Scientist: How does a nanobody grip loops that offer exposed backbone among greasy side chains? That is the problem on this bacterial glycosyl transferase family 28 C-terminal domain-containing protein.

The target is MKILVTVGTTRFDSLIKYIDETFADSAIEFTFQIADGKYEPINFPFFTFNSEIDTYYNESDIVVCHAGAGTIYKLLGINKKTIIVPNTERTDNHQLDIADYMGTRGYAITVKDFSLLAEAIRKVTETELISFEKHDFDKTREIMLFSLGELDN

The starting nanobody, numbered sequentially, is QVQLQESGGGLVQAGGSLRLSCTVSGRTSSRRALGWFRQAAGKGREFVAAMSVGDGSTYHTDSVKGRFTISKDSAKNTMYLQMNSLKPEDTAVYYCAHFFPSELRGVGPESFNWGQGTQVTVSS

Here is the predicted structure of the unmutated complex.
Amino acid sequence: MKILVTVGTTRFDSLIKYIDETFADSAIEFTFQIADGKYEPINFPFFTFNSEIDTYYNESDIVVCHAGAGTIYKLLGINKKTIIVPNTERTDNHQLDIADYMGTRGYAITVKDFSLLAEAIRKVTETELISFEKHDFDKTREIMLFSLGELDN
Amino acid sequence: QVQLQESGGGLVQAGGSLRLSCTVSGRTSSRRALGWFRQAAGKGREFVAAMSVGDGSTYHTDSVKGRFTISKDSAKNTMYLQMNSLKPEDTAVYYCAHFFPSELRGVGPESFNWGQGTQVTVSS
Repeated sequence: MKILVTVGTTRFDSLIKYIDETFADSAIEFTFQIADGKYEPINFPFFTFNSEIDTYYNESDIVVCHAGAGTIYKLLGINKKTIIVPNTERTDNHQLDIADYMGTRGYAITVKDFSLLAEAIRKVTETELISFEKHDFDKTREIMLFSLGELDN
Repeated sequence: QVQLQESGGGLVQAGGSLRLSCTVSGRTSSRRALGWFRQAAGKGREFVAAMSVGDGSTYHTDSVKGRFTISKDSAKNTMYLQMNSLKPEDTAVYYCAHFFPSELRGVGPESFNWGQGTQVTVSS
């Protein structure tokens, strides 16, 4: 099983270190996209940035991503099994709202506590996630209304 | 941060032998391999031999099987390449490497660690 962990354009060293150390003996084949990260993974291969990152998306069974809206929309648009881990050290409220919306609606699995990552990986392989149509103008409106509490869930 | 330092290169006549050494310092992982690559003048860098850090399994490219042997001395943190029955076509710069075997197939992984290289010249 191949898993890409991608952090976008800003480092998320705590996530990278947690996965590198916690899954060292796992059968999972992780690859890390670490941006400007200061933690250098020991147990799995990594890269900083790659203009061909879509190739990694397509080759991976699961993607663990930060709560970047562009990354989330791209992954869900290709029906990728997605785990969203908000970077609370560097994520604004809009990105937290997007992560919560996607998790609550069943488009992805949102994880705020790293200790739940192993269970989330198992669950995302066993669960039929709901397909997301990212180009739909109504989806953008729903995210805004969810953020304001007008679409309870 | 892995640091690699090669030694043992030189000039040798065809049919002769050399032993290359690679001293390794820094953290490693059972998922990684230590190995040797070579680059002849005007050619790309090619895989020669490797040993898995985890289980000690060895791999050799076909052209060196039976002639080259990879081994490790864990007490000295040193990997060796014993090169026997050397041929002129073995002439190259030999590089020690620390890498994930999956990176041999991957596009541009940044996880390779390379040594500085040591020249091996085999005269006829």

Colleague: The structures here are models, so every effect on binding is a prediction. In the binder's CDR1, R27 and S29 lie against target I42, while R31 and R32 hydrogen-bond to target backbone. In CDR3, F100, E103, E110 and S111 line the target stretch from N43 to T48.

Scientist: The starting nanobody is our working design. Is a variant with S to T at position 29, R to K at 31 and S to D at 111 predicted to bind more weakly or more strongly?

Colleague: Much more weakly, by prediction, with no reliable placement. Binder S29 hydrogen-bonds to target N43, R31 to the backbone of F23, A24 and S26, and S111 to that of F46. Lysine may not span what arginine does, but the edits share the blame.

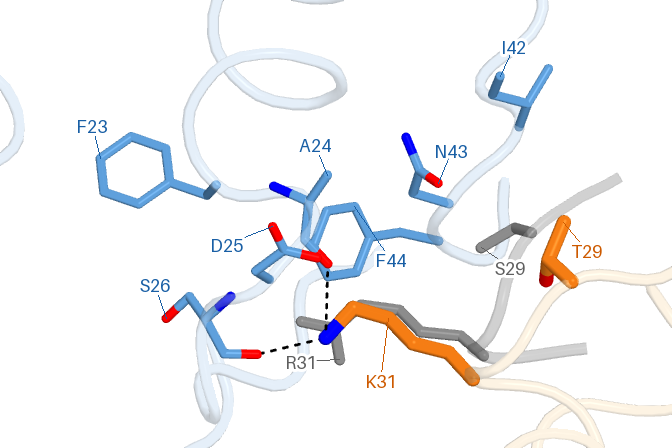
R to K at 31 and S to T at 29 near target F23, A24, S26 and N43, with old side chains gray, new ones orange and target residues blue. Here and below, any dashes link polar atoms that lie close in one sampled model; the discussion ignores those that don't recur across predictions.

Scientist: Does S to T at position 29, with R to K at 32, compromise recognition?

Colleague: Yes, severely in the prediction, and the docking becomes uncertain. Binder R32 bonds to the backbone of target P41 and I42. Keeping the charge may not preserve that geometry, or threonine's extra methyl may crowd position 29.

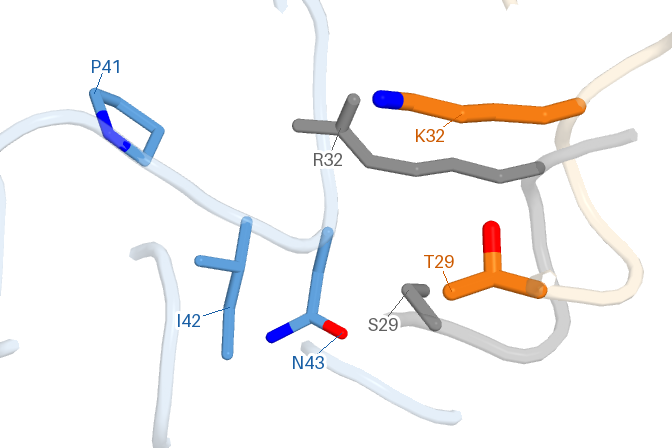
S to T at 29 and R to K at 32 beside target P41, I42 and N43.

Scientist: Do S to G at position 29 and P to R at 109 do anything to binding?

Colleague: Yes, they are predicted to weaken it. Glycine gives up serine's contacts with target I42 and N43. In CDR3, proline grazes target F46, whereas arginine finds no lasting partner. Binder R32 also loses its bond to P41. The working design stays.

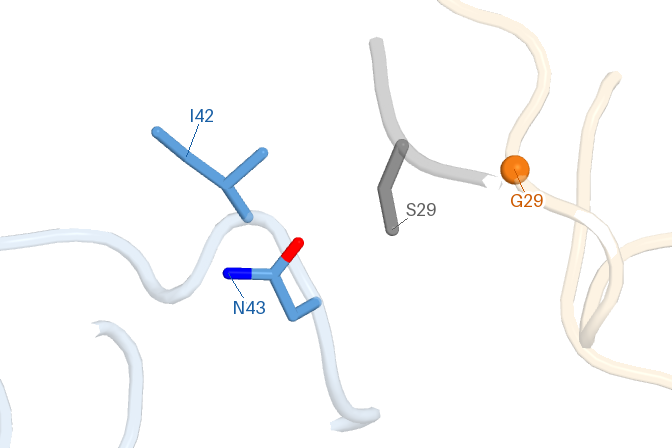
S to G at 29 beside target I42 and N43.

Scientist: And S to G at position 29 with V to T at 107: is the prediction weaker or stronger?

Colleague: Far weaker, most likely, with no dependable model of the complex. Binder V107 only brushes target N50 and Y56. Losing the serine hydroxyl is a plausible cause, though neither edit is isolated.

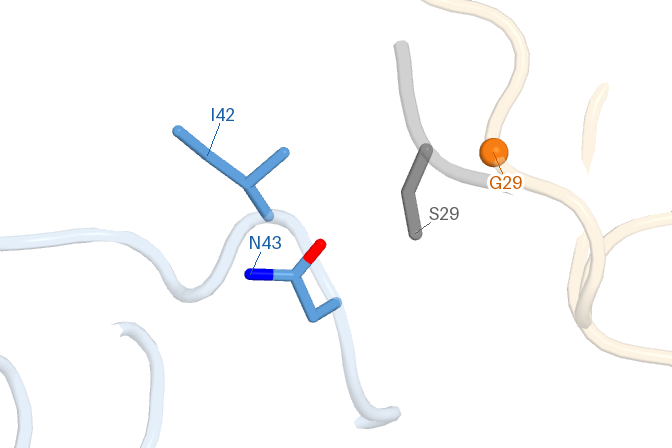
S to G at 29 near target I42 and N43.

Scientist: Is recognition compromised by R to H at position 31, R to Y at 32 and S to L at 111?

Colleague: Yes, badly, in the prediction. The rings probably cannot copy the arginines' bonds to target backbone, and leucine has no hydroxyl for target F46. With no trustworthy pose, that remains inference.

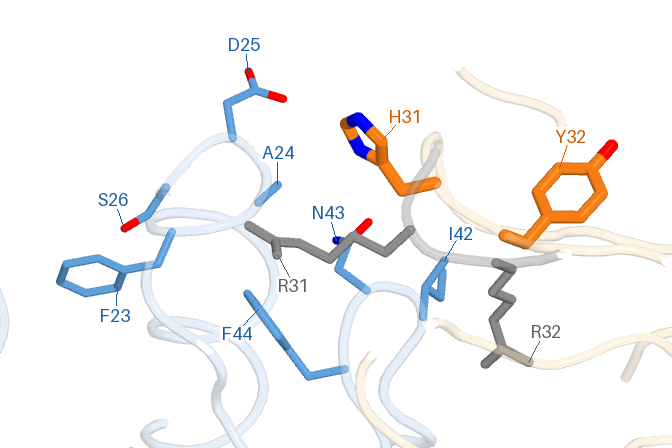
R to H at 31 and R to Y at 32, overlaid on the earlier design's pose, near target F23, A24, S26 and I42.

Scientist: Do R to V at position 32, S to L at 102 and E to V at 110 affect binding at all?

Colleague: Yes, they are expected to weaken it sharply, leaving the placement unresolved. Binder S102 just skims target P45, but E110 bonds to both the side chain and backbone of T48. Valine side chains can replace neither those bonds nor R32's.

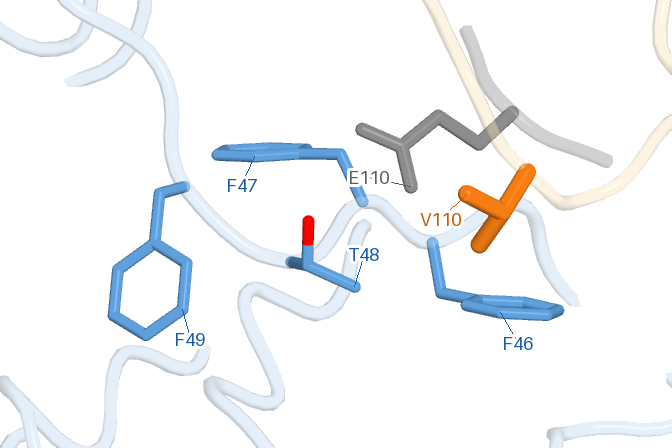
E to V at 110 beside target F46, F47, T48 and F49.

Scientist: Is a variant with P to E at position 109 and E to D at 110 expected to bind more weakly or more strongly?

Colleague: More strongly, by prediction, so this becomes the working design. Unlike proline, binder E109 rests against target F47 and hydrogen-bonds to N50 and Y56. D110 keeps the T48 bonds and pairs its backbone with F46's. The backbones of binder G106 and G108 also reach Y56, suggesting that the loop settles closer.

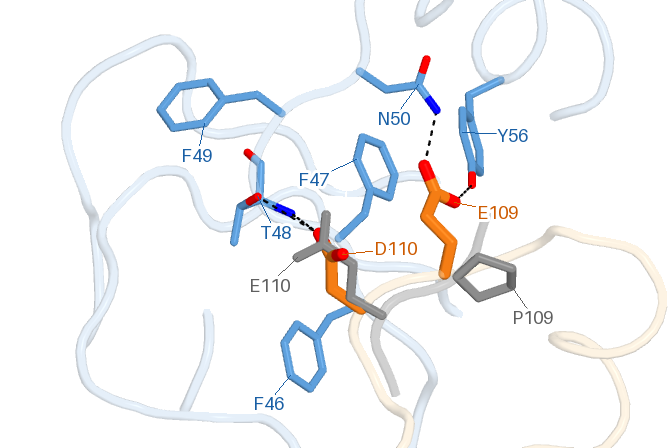
P to E at 109 and E to D at 110 near target F46, F47, T48, N50 and Y56.

Scientist: Does P to R at position 101, with G to L at 108, compromise recognition?

Colleague: Yes, the predicted loss is large. Binder position 101 makes no lasting contact either way. L108 lies against target P45, F47 and Y56, but the glycine's bond to Y56 goes. So do G106's bond to Y56, S29's to N43 and E109's contact with F47. Either edit may distort CDR3.

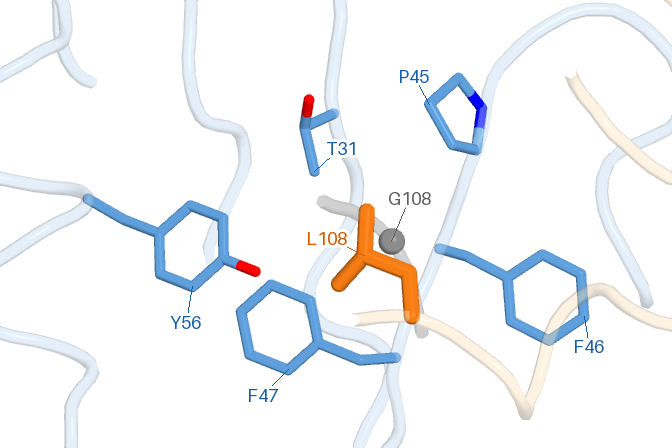
G to L at 108 among target T31, P45, F47 and Y56.

Scientist: Does D to E at position 110, alone, do anything?

Colleague: Yes, it weakens predicted binding, so aspartate stays. Glutamate still bonds to target T48, but the backbone pairing with F46 disappears, and binder E109 loses F47, N50 and Y56. In this loop, the shorter acid seems to position its neighbor better.

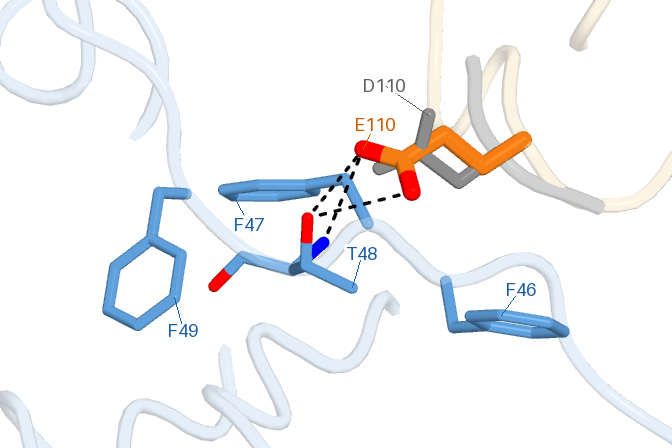
D to E at 110 beside target F46, F47 and T48.

Scientist: Is predicted binding weaker or stronger with S to T at position 102, E to P at 109 and D to P at 110?

Colleague: Much weaker, most likely, with no credible docking. The prolines remove the binder carboxylates serving target T48, N50 and Y56. Proline also lacks a backbone NH and may bend the loop away from F46.

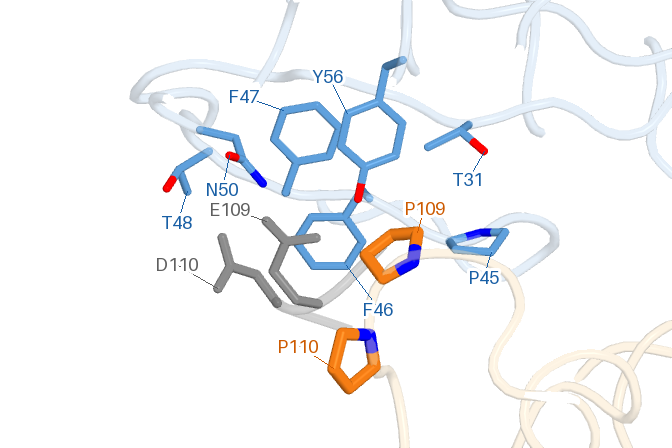
E to P at 109 and D to P at 110 near target F46, T48, N50 and Y56.

Scientist: Do A to L at position 33, E to N at 103 and D to E at 110 compromise recognition?

Colleague: No, predicted recognition improves, and all three carry forward. Binder position 33, in CDR1, has no steady target contact before or after, and N103 gains only a light touch on target P45. E110 now keeps the backbone pairing with F46, and R31 gains contact with N43, although E109 loses F47 and N50, and G106 loses Y56. Since D to E alone hurts, one or both of the other edits presumably compensate.

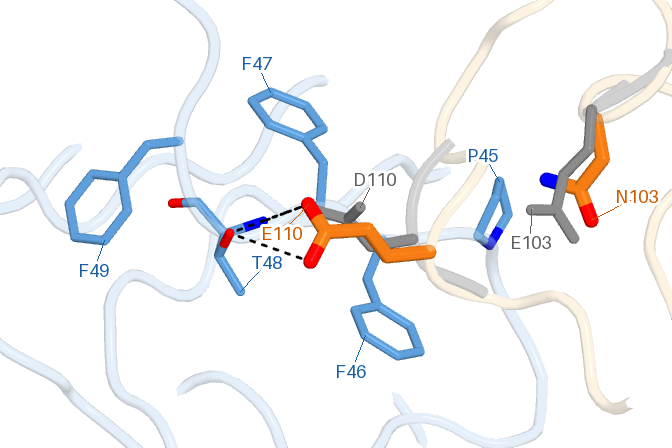
D to E at 110 and E to N at 103 near target P45, F46, F47 and T48.

Scientist: Does R to F at position 31 change binding?

Colleague: Yes, it greatly weakens it in the prediction, and no convincing pose remains. Here binder R31 bonds to the backbone of target F23, A24, S26 and I28 while lying against N43 and F44. Phenylalanine offers bulk but no side-chain donors, so this lone edit suggests that those bonds anchor the binder.

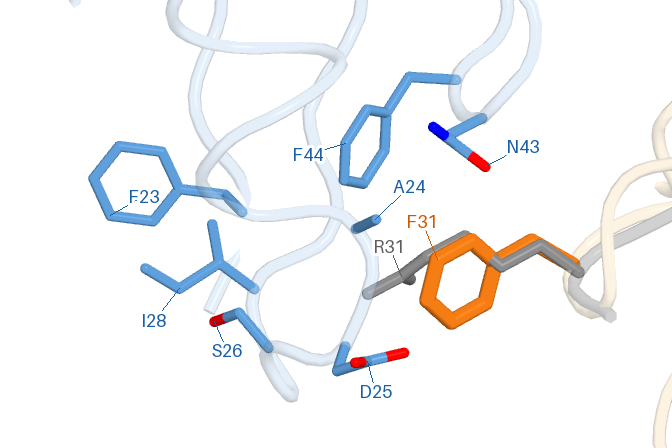
R to F at 31, overlaid on the earlier design's pose, near target F23, A24, S26, I28 and F44.

Scientist: Would S to I at position 29, V to R at 107 and S to F at 111 make modeled binding weaker or stronger?

Colleague: Far weaker, most likely, and the pose is doubtful. The binder loses the hydroxyls facing target N43 and F46. All three replacements are larger, including at 107, where valine only grazes target T31, P45 and Y56, so crowding may contribute.

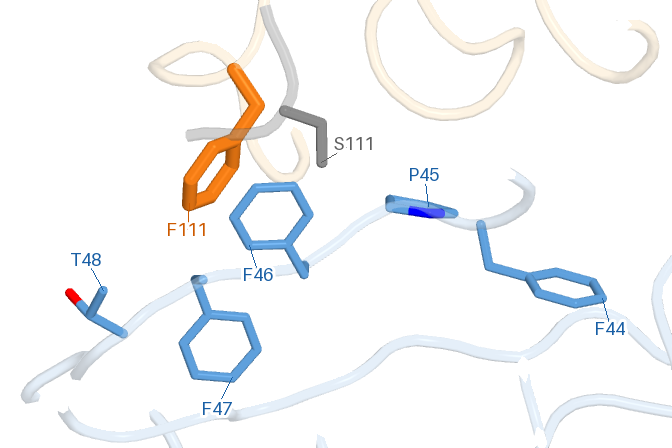
S to F at 111 beside target P45, F46 and F47.

Scientist: Does F to I at position 112 compromise recognition?

Colleague: No, it is predicted to improve, giving a new working design. Neither side chain at this CDR3 position steadily touches the target, and binder G108 loses its bond to target Y56. The contacts do not explain the gain.

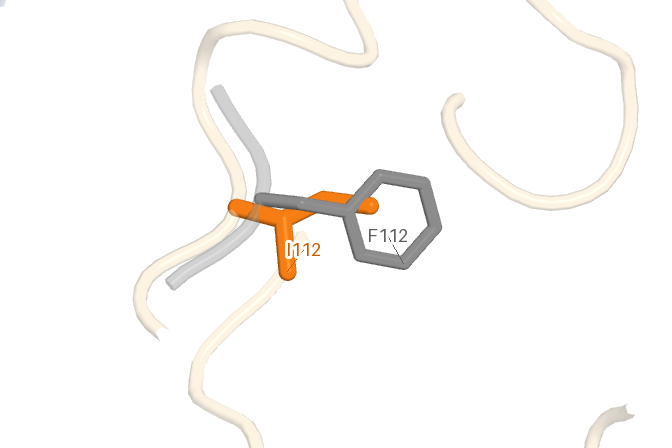
F to I at 112, with no target residue close enough to be drawn.

Scientist: Do R to P at position 31 and S to A at 111 do anything to binding?

Colleague: Yes, modeled binding falls steeply, with no reliable placement. Proline cannot supply arginine's bonds to the backbone of target A24 and S26. Alanine also trims the serine lying against P45 and F46, so its share is unknown.

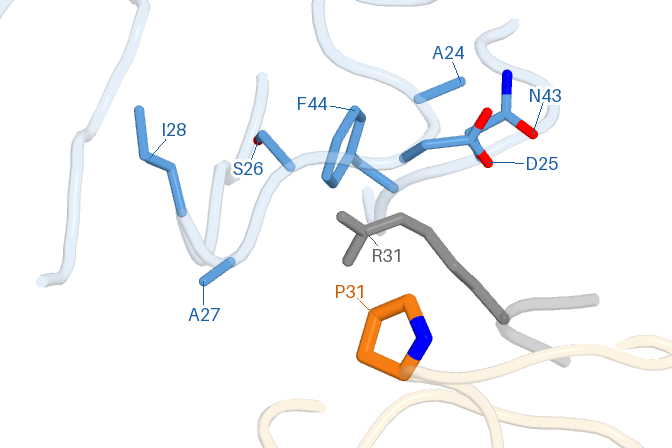
R to P at 31 near target A24, S26, N43 and F44.

Scientist: Which design comes out best overall?

Colleague: The one with A to L at 33, E to N at 103, P to E at 109 and F to I at 112. It is predicted to bind far better than the start, with a confidently modeled interface.

Its sequence is QVQLQESGGGLVQAGGSLRLSCTVSGRTSSRRLLGWFRQAAGKGREFVAAMSVGDGSTYHTDSVKGRFTISKDSAKNTMYLQMNSLKPEDTAVYYCAHFFPSNLRGVGEESINWGQGTQVTVSS

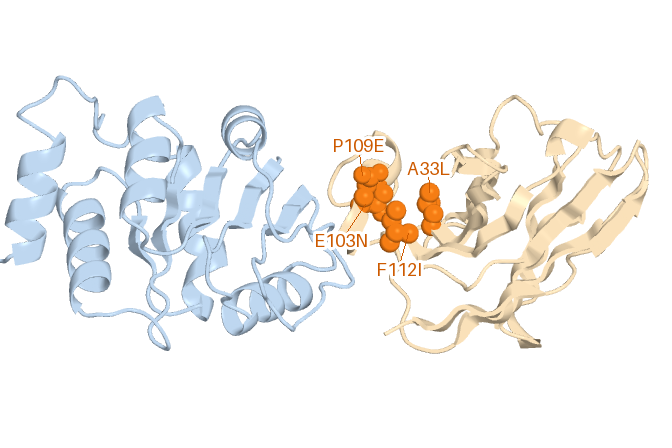
The final complex, with the target pale blue, the binder pale orange and side chains that differ from the start as orange spheres.

Scientist: So what does this target want from a binder?

Colleague: The predictions favor hydrogen bonds to its exposed backbone, most clearly from arginine at binder position 31, facing target A24 and S26. They favor an acid at 110 for T48, with the better length depending on its surroundings. Arginine at 32 for P41 and I42, and small serines at 29 and 111, also look worth keeping, though they change only alongside other edits. Binder R27 and F100 cover the stretch from I42 to P45, but are never varied.

The predicted gains come with edits around this core, sometimes at positions with no target contact. Avoid trading its polar side chains for greasy ones or proline, and do not assume that lysine can stand in for arginine.